Researcher: The target is a nuclear transport factor 2 family protein from Bacteroidota: MNTTVEQILMHHLIAFGDNNLDEILKDYTPESVIMTPNGTVKGLTEIQGFFEDFFEAIPTGSAFSMQQKIIEGNVAYIAWASKSNSVEIPMGTDTFVFEGDKIQYHTVADYRL

The starting nanobody, numbered sequentially along its chain, is: EVQLVESGGGLVQPGRSLTLSCAASGFTVNKVLMTWYRQAPGKQRELVAFIYRGLTYLADSVKGRFTISRDNAKNSIYLQMNSLRPEDTALYYCAAATARSIRSKNFYMYWGQGTQVTVSS

Here is the predicted structure of the unmutated complex.
């Protein structure tokens, strides 16, 4: 098993579930890029803001169901659904490209009802 | 001291159900990532399910047939296995990522001893 990629993905998911910005940011570097349908998010300050917005939509305790997890070498893919008091997201996907134990590139898209 | 004790395995016929239990001590199951893995003879260990707060995951091979749940009062997690198939035959392990950050030198993944599930016609 590729324990580094899977371990960091699990750390990322735990940190997200906790809405823990400090732990989230440990998975990124100042060179990391998140690519979204609305543009790119580059660097730790901008990535922090990206996650603050997500935490507003999906606070701790919201239902979050992982529907797919695929790891190929240094690339991880997830598909998921989530529902909170404020939003219902029947489909979200992320791709993570790792450099060592850090996320170098991260694509994310979701469809909100 | 952290301990994970699995139970509920056994020999069953295809199409039947089993419930696996994992009782934890030394930590609170609702504050750590709890997982079920399985390993069939001659195969690599594979992730079956995990639960963390409201986050759940089931592997493709068991989706729609298995369910993971948590009982905080009993400090336990469960794997409900329905519509069992011969390919579900494996040693099933409970595991916990206790403590801190995986980026800490003191990060540990604790494993139970496993419980055998055998599905045979």
């Amino acid at each position: 098993m590729n324990t580094t990629v899977e371990q960091i993905l699990m750390h990322h998911l735990i940190a997200f579930g906790d809405n823990n910005l400090d732990e989230i940011l440990k998975d990124y570097t100042p060179e990391s890029v998140i690519m979204t349908p609305n543009g790119t998010v580059k660097g730790l300050t901008e990535i922090q803001g990206f996650f603050e917005d997500f935490f507003e939509a999906i606070p701790t305790g919201s239902a979050f169901s992982m529907q797919q997890k695929i790891i190929e070498g240094n690339v991880a893919y997830i598909a998921w659904a989530s529902k909170s008091n404020s939003v219902e997201i029947p489909m979200g996907t992320d791709t993570f490209v790792f450099e060592g134990d850090k996320i170098q590139y991260h694509t994310v898209a979701d469809y909100r009802l | 001291e952290v301990q994970l004790v699995e139970s509920g395995g056994g020999l069953v016929q295809p199409g039947r159900s089993l419930t696996l239990s994992c009782a934890a001590s030394g930590f609170t199951v609702n504050k750590v990532l709890m997982t079920w893995y399985r390993q069939a003879p001659g195969k690599q260990r594979e992730l079956v399910a995990f639960i963390y707060r409201g986050l759940t995951y089931l592997a493709d091979s068991v989706k729609g047939r298995f369910t993971i749940s948590r009982d905080n009062a009993k400090n336990s997690i469960y794997l409900q296995m329905n519509s069992l198939r011969p390919e579900d035959t494996a040693l099933y392990y409970c595991a916990a990522a206790t403590a801190r950050s995986i980026r800490s030198k003191n990060f540990y993944m604790y494993w139970g001893q496993g419980t055998q599930v055998t599905v045979s016609s």

Modeller: All structures and binding effects here are computed, not measured, and may be mistaken.

Researcher: What does L55I do in the nanobody's CDR2?

Modeller: Leu55 rests against target Leu13 and Phe64. The mutant is a better predicted binder and becomes the running best. Ile55 touches only Phe64, so the contacts don't explain the gain, though its branched shape may suit the local backbone.

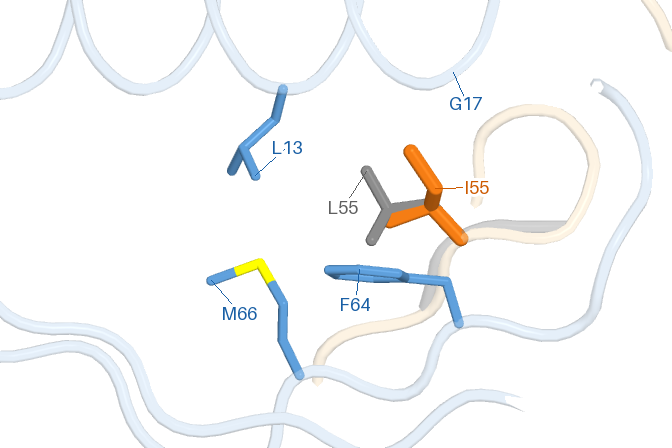
L55I, with the old side chain gray, the new one orange, and target Leu13, Gly17, Phe64 and Met66 blue. In every panel, a dashed line is a polar contact in that particular model; the discussion ignores those that don't recur across predictions.

Researcher: What about adding I102L and K105T in CDR3?

Modeller: In the running best, Ile102 touches target Ile14, while Lys105 has no lasting contact. The pair makes a far better predicted binder, and both mutations carry forward. Leu102 lies along a target helix, against Gln7, Met10, His11 and Ile14, while Thr105 stays free. That broader packing plausibly helps, although the mutations aren't separated here.

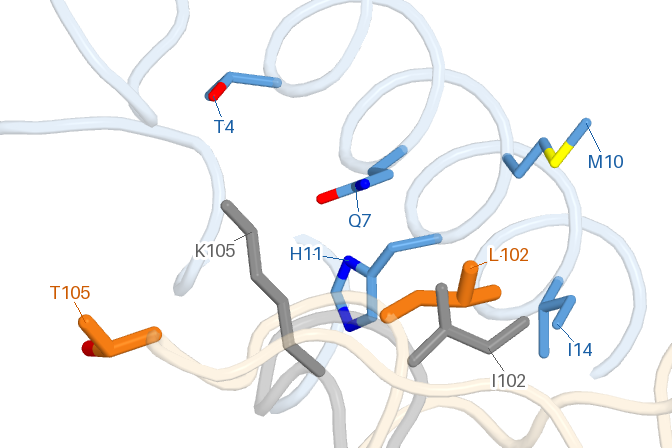
I102L and K105T, with target Gln7, Met10, His11 and Ile14.

Researcher: And T56W in CDR2 with R103N in CDR3?

Modeller: Thr56 makes backbone hydrogen bonds to target Phe64 and Met66. Arg103 lies against target Ile8, His11 and Lys26 and forms salt bridges with Asp27 and Asp101. By the model, this mutant is far less likely to bind. Trp56 keeps the backbone bonds and adds target Ser65, but Asn103 holds none of arginine's contacts, which is probably costly.

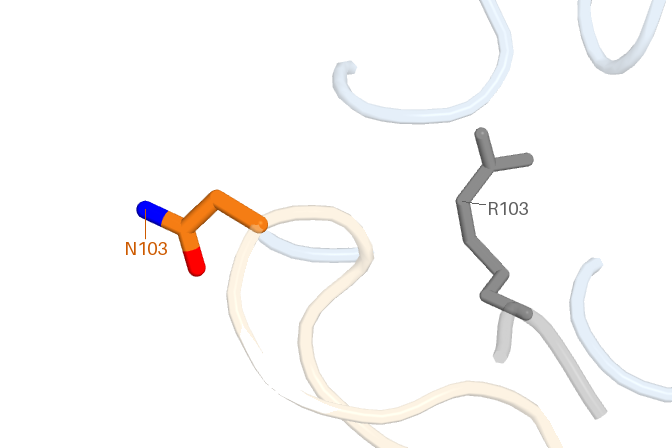
R103N, with the old binder laid onto the new pose and no target residue near enough to draw.

Researcher: How do A99L and F107Y fare, both in CDR3?

Modeller: Ala99 grazes target His11, Ile14 and Glu23, and Phe107 touches target Gln7. The result is a poorer predicted binder. Tyr107 keeps its contact, and Leu99 presses into alanine's neighbours plus target Ala15. Binder Leu47, Phe50 and Arg53 each lose a contact, so added bulk may disturb the fit elsewhere.

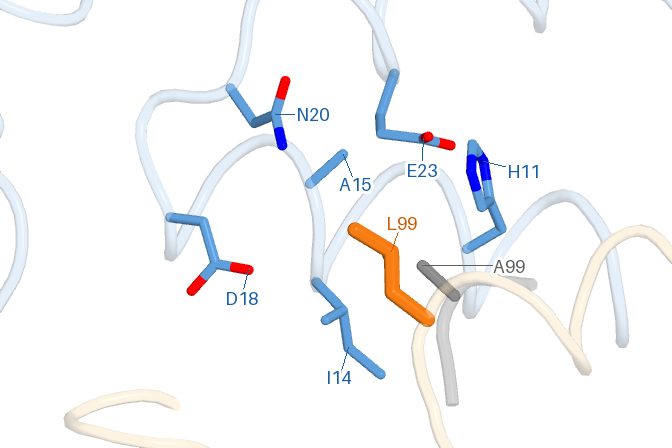
A99L among target His11, Ile14, Ala15 and Glu23.

Researcher: What happens with R53A and R103K?

Modeller: Arg53, in CDR2, touches target Gly17 and Thr60 and pairs with Asp18, while Arg103 bridges target Asp27 and Asp101. Binding becomes far less likely in the model. No reliable pose emerges, so new contacts can't be read, but alanine could not keep the Asp18 salt bridge.

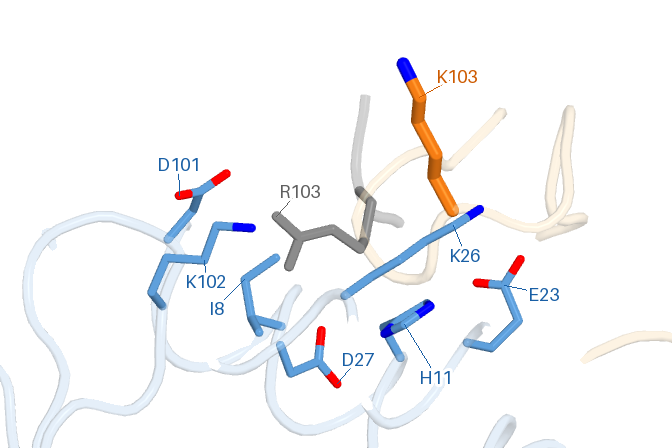
R103K laid onto the earlier design's pose, near target His11, Lys26, Asp27 and Asp101.

Researcher: And Y57D with F107N?

Modeller: Tyr57, in CDR2, leans on target Met66 and Lys69, and Phe107 on target Gln7. This is a much poorer predicted binder. Both replacements keep those neighbours, and Asp57 even forms a salt bridge with Lys69, but binder Phe50 and Arg53 lose some packing. A new charge pair may not repay the loss of aromatic surface.

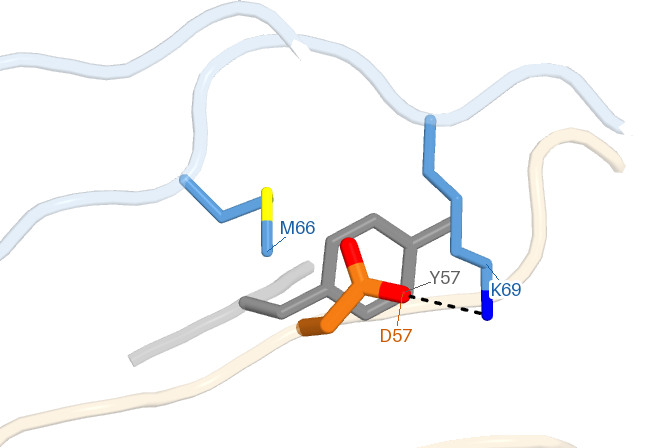
Y57D beside target Met66 and Lys69.

Researcher: What does A99G do alone?

Modeller: Ala99 only brushes target His11, Ile14 and Glu23. Removing its methyl group gives a far poorer predicted binder. Gly99 makes no lasting contact, and binder Leu47, Phe50 and Arg53 lose packing. Glycine's flexibility may loosen a CDR3 shape that alanine supports.

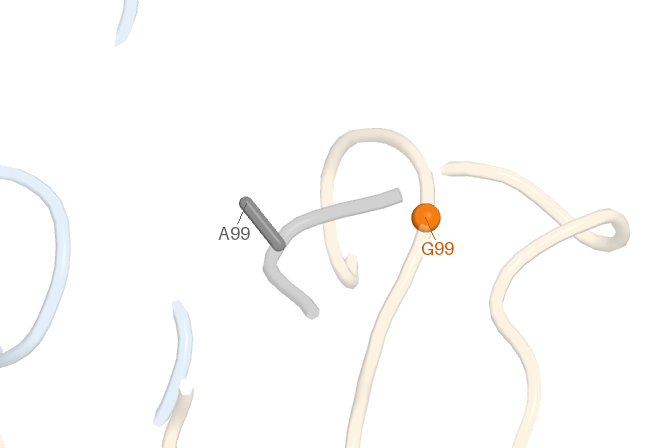
A99G, with the old binder laid onto the new pose and no target residue near enough to draw.

Researcher: And F107L alone?

Modeller: Phe107 sits against target Gln7. The mutant is about as likely to bind, by the model, so the running best stays. Leu107 reaches the same glutamine, suggesting that this contact doesn't require a ring.

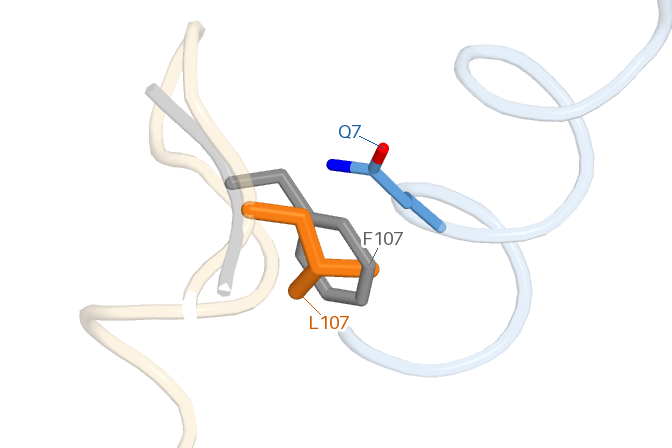
F107L beside target Gln7.

Researcher: How about T56E with A97V?

Modeller: Thr56 pairs its backbone with target Phe64 and Met66, and Ala97, in CDR3, skims target Ile14. The model makes this mutant far less likely to bind. Glu56 keeps the backbone bonds, Val97 has no stable contact, and binder Leu102 loses target Ile14. Valine might displace CDR3, or glutamate might suit the strand pairing less well than threonine.

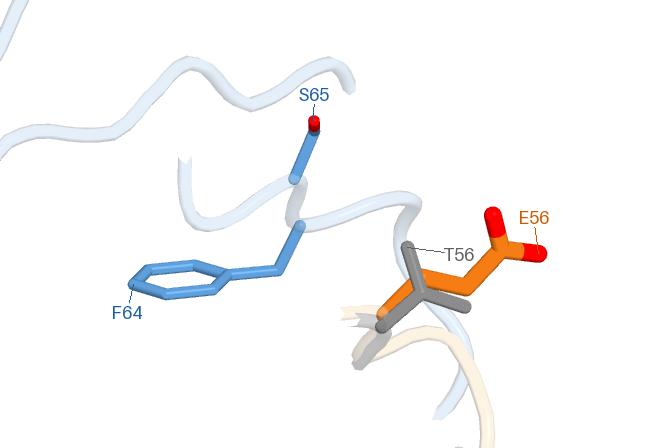
T56E alongside target Phe64 and Ser65.

Researcher: What about Y52R and Y57F in CDR2?

Modeller: Tyr52 touches target Ile14 and hydrogen bonds to Asp18, while Tyr57 meets target Met66 and Lys69. Together they give a much poorer predicted binder, with no trustworthy pose. Replacing the ring at 52 is the more drastic change, but the missing hydroxyl at 57 could also matter.

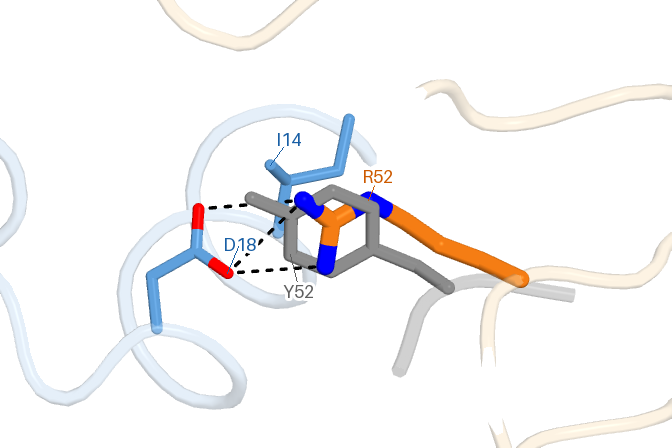
Y52R with target Ile14 and Asp18.

Researcher: And R53K with R103L?

Modeller: Arg53 forms a salt bridge with target Asp18, and Arg103 with target Asp27 and Asp101. This is about as good a predicted binder as the running best, and isn't carried forward. Lys53 preserves its bridge. Leu103 loses its bridges but still lies against target His11 and Lys26, so nonpolar packing may compensate for charge there.

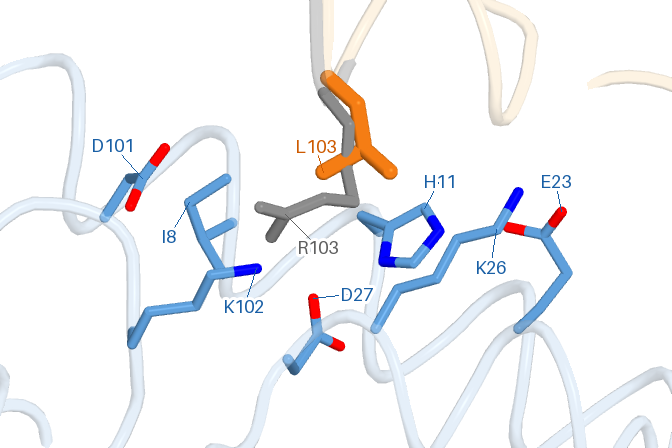
R103L near target His11, Lys26, Asp27 and Asp101.

Researcher: What do V29F in CDR1 and T105K, which restores the starting lysine, do?

Modeller: Neither Val29 nor Thr105 steadily touches the target. By the model, the mutant is more likely to bind, and it becomes the running best with both mutations. Phe29 and Lys105 make no lasting contact either, so the contacts don't explain this. An effect on loop shape or overall charge is possible.

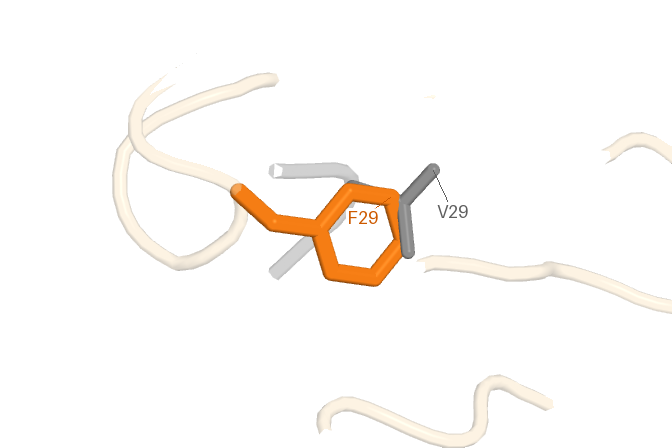
V29F, with no target residue near enough to draw.

Researcher: On that background, what does R103N do by itself?

Modeller: Arg103 still spans target Ile8, His11 and Lys26 and bridges Asp27 and Asp101. The mutation yields a far poorer predicted binder. Asn103 merely grazes His11. Short, polar and neutral, it seems to supply neither arginine's salt bridges nor leucine's packing.

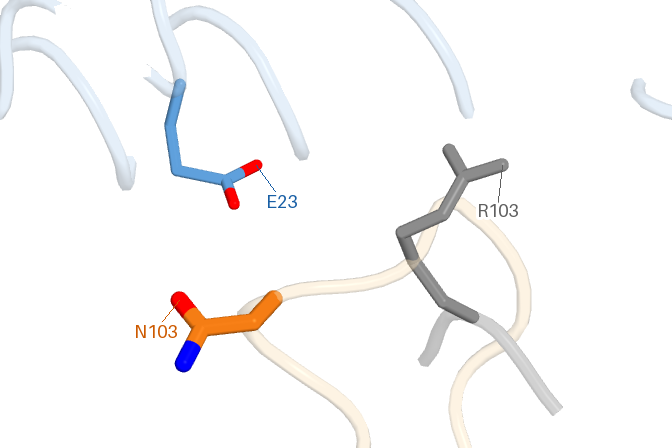
R103N near target Glu23, with the old binder laid onto the new pose.

Researcher: And R53Q with R103K?

Modeller: Arg53 now meets target Asp18 and Thr60, and Arg103 bridges target Asp27 and Asp101. The mutant is less likely to bind, by the model. Gln53 offers Asp18 only a hydrogen bond, while Lys103 keeps Asp27 but misses Asp101. Weaker charge pairing at either site could be responsible.

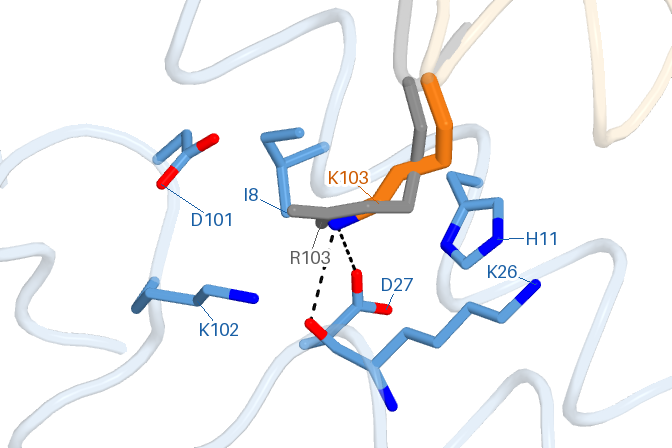
R103K among target His11, Lys26, Asp27 and Asp101.

Researcher: How does A99R with F107Y compare?

Modeller: Ala99 lightly touches target His11, Ile14 and Glu23, and Phe107 now meets target Asn2 and Gln7. A much poorer predicted binder results. Arg99 forms a salt bridge with Glu23 but sits near the target's positive Lys26. The pose shifts, Tyr107 moves onto target Met10, His11 and Ile14, and binder Leu33 and Phe50 lose Met10. Arginine may be too large for the original fit.

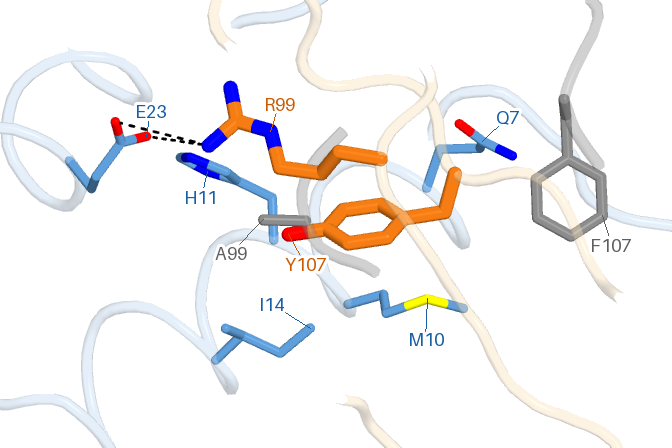
F107Y and A99R with target Gln7, Met10, His11, Ile14 and Glu23, the old binder laid onto the new pose.

Researcher: What about R53G with A99P?

Modeller: Arg53 engages target Asp18 and Thr60, and Ala99 skims target His11, Ile14 and Glu23. The model rates this mutant far less likely to bind. Pro99 rests on Ile14, while Gly53 loses its hold on the target. The missing salt bridge and proline's backbone constraint are both plausible causes.

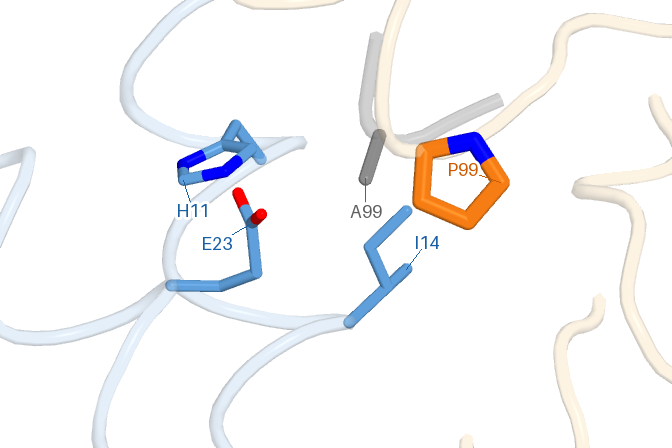
A99P near target His11, Ile14 and Glu23.

Researcher: And F107H?

Modeller: Phe107 contacts target Asn2 and Gln7. The predicted likelihood of binding is essentially unchanged, and the running best stays. His107 touches target Thr4 and Gln7 and gains a backbone hydrogen bond to Gln7, while binder Leu102 loses its own. Those changes may offset each other.

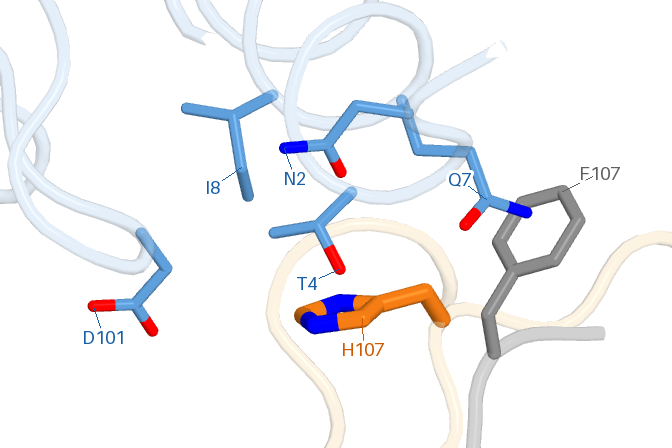
F107H beside target Asn2, Thr4 and Gln7.

Researcher: What does Y52I do?

Modeller: Tyr52 covers target Ile14, Gly17 and Asp18 and hydrogen bonds to that aspartate. Isoleucine makes a far poorer predicted binder. It retains only Ile14, which suggests that tyrosine's reach and hydroxyl matter beyond simple hydrophobicity.

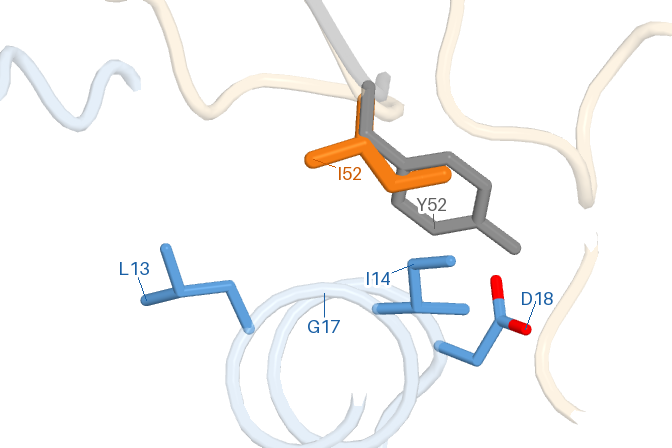
Y52I with target Leu13, Ile14, Gly17 and Asp18.

Researcher: And L58Y with A99R?

Modeller: Leu58, in CDR2, grazes target Met66, as Ala99 does target His11, Ile14 and Glu23. Binding is much less likely, by the model. Tyr58 adds no contact, Arg99 again pairs with Glu23, and the pose shifts, taking binder Phe50 and Leu102 off target Met10. Both A99R mutants shift, which points toward the arginine without isolating it.

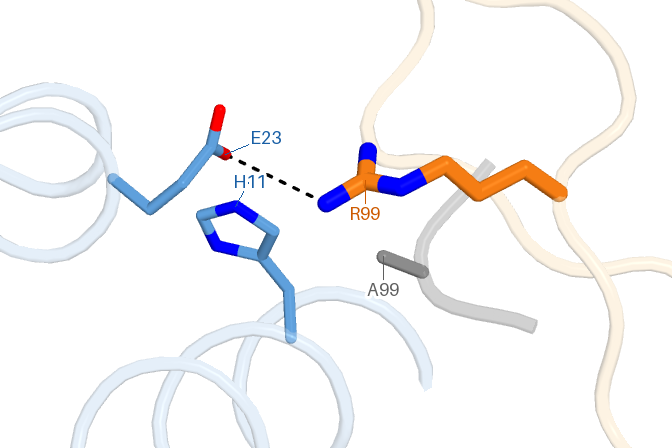
A99R near target His11 and Glu23, with the old binder laid onto the new pose.

Researcher: Which design ranks highest overall?

Modeller: The one carrying V29F, L55I and I102L, with Lys105 restored. It is a far better predicted binder than the start, and its interface is modelled with confidence: EVQLVESGGGLVQPGRSLTLSCAASGFTFNKVLMTWYRQAPGKQRELVAFIYRGITYLADSVKGRFTISRDNAKNSIYLQMNSLRPEDTALYYCAAATARSLRSKNFYMYWGQGTQVTVSS

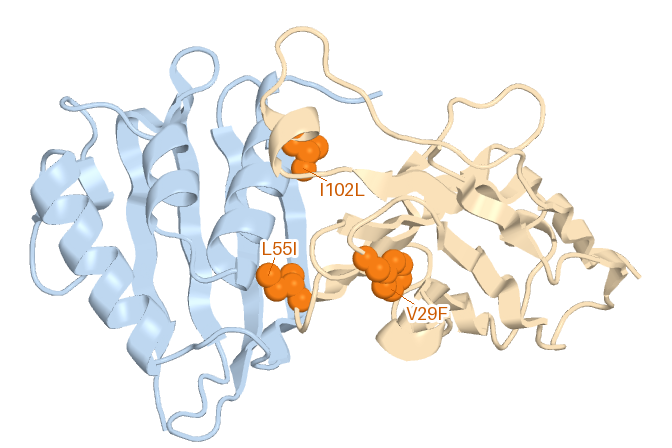
The final complex, with the target pale blue, the binder pale orange, and the V29F, L55I and I102L side chains as orange spheres.

Researcher: So what does this target want from a binder?

Modeller: The predictions favor nonpolar cover for the target helix around Met10 and Ile14, supplied by binder Leu33, Phe50 and Leu102. Alongside it, binder Gly54 and Thr56 pair their backbones with the target strand at Phe64 and Met66, flanked by binder Tyr57 and by isoleucine in preference to leucine at 55.

Target Asp18 appears best served by tyrosine at binder position 52 and a positive side chain at 53. Binder position 103 favors arginine reaching target Asp27 and Asp101, although leucine is tolerated together with Lys53. Binder position 107 is permissive, accepting phenylalanine, leucine or histidine.

In the binder, the predictions disfavor asparagine at 103, isoleucine at 52 and glycine at 99. Every mutant with a larger residue at 99 also ranks lower, though each carries a second mutation, so alanine is the safest choice. New salt bridges that come at the expense of existing packing are not favored either.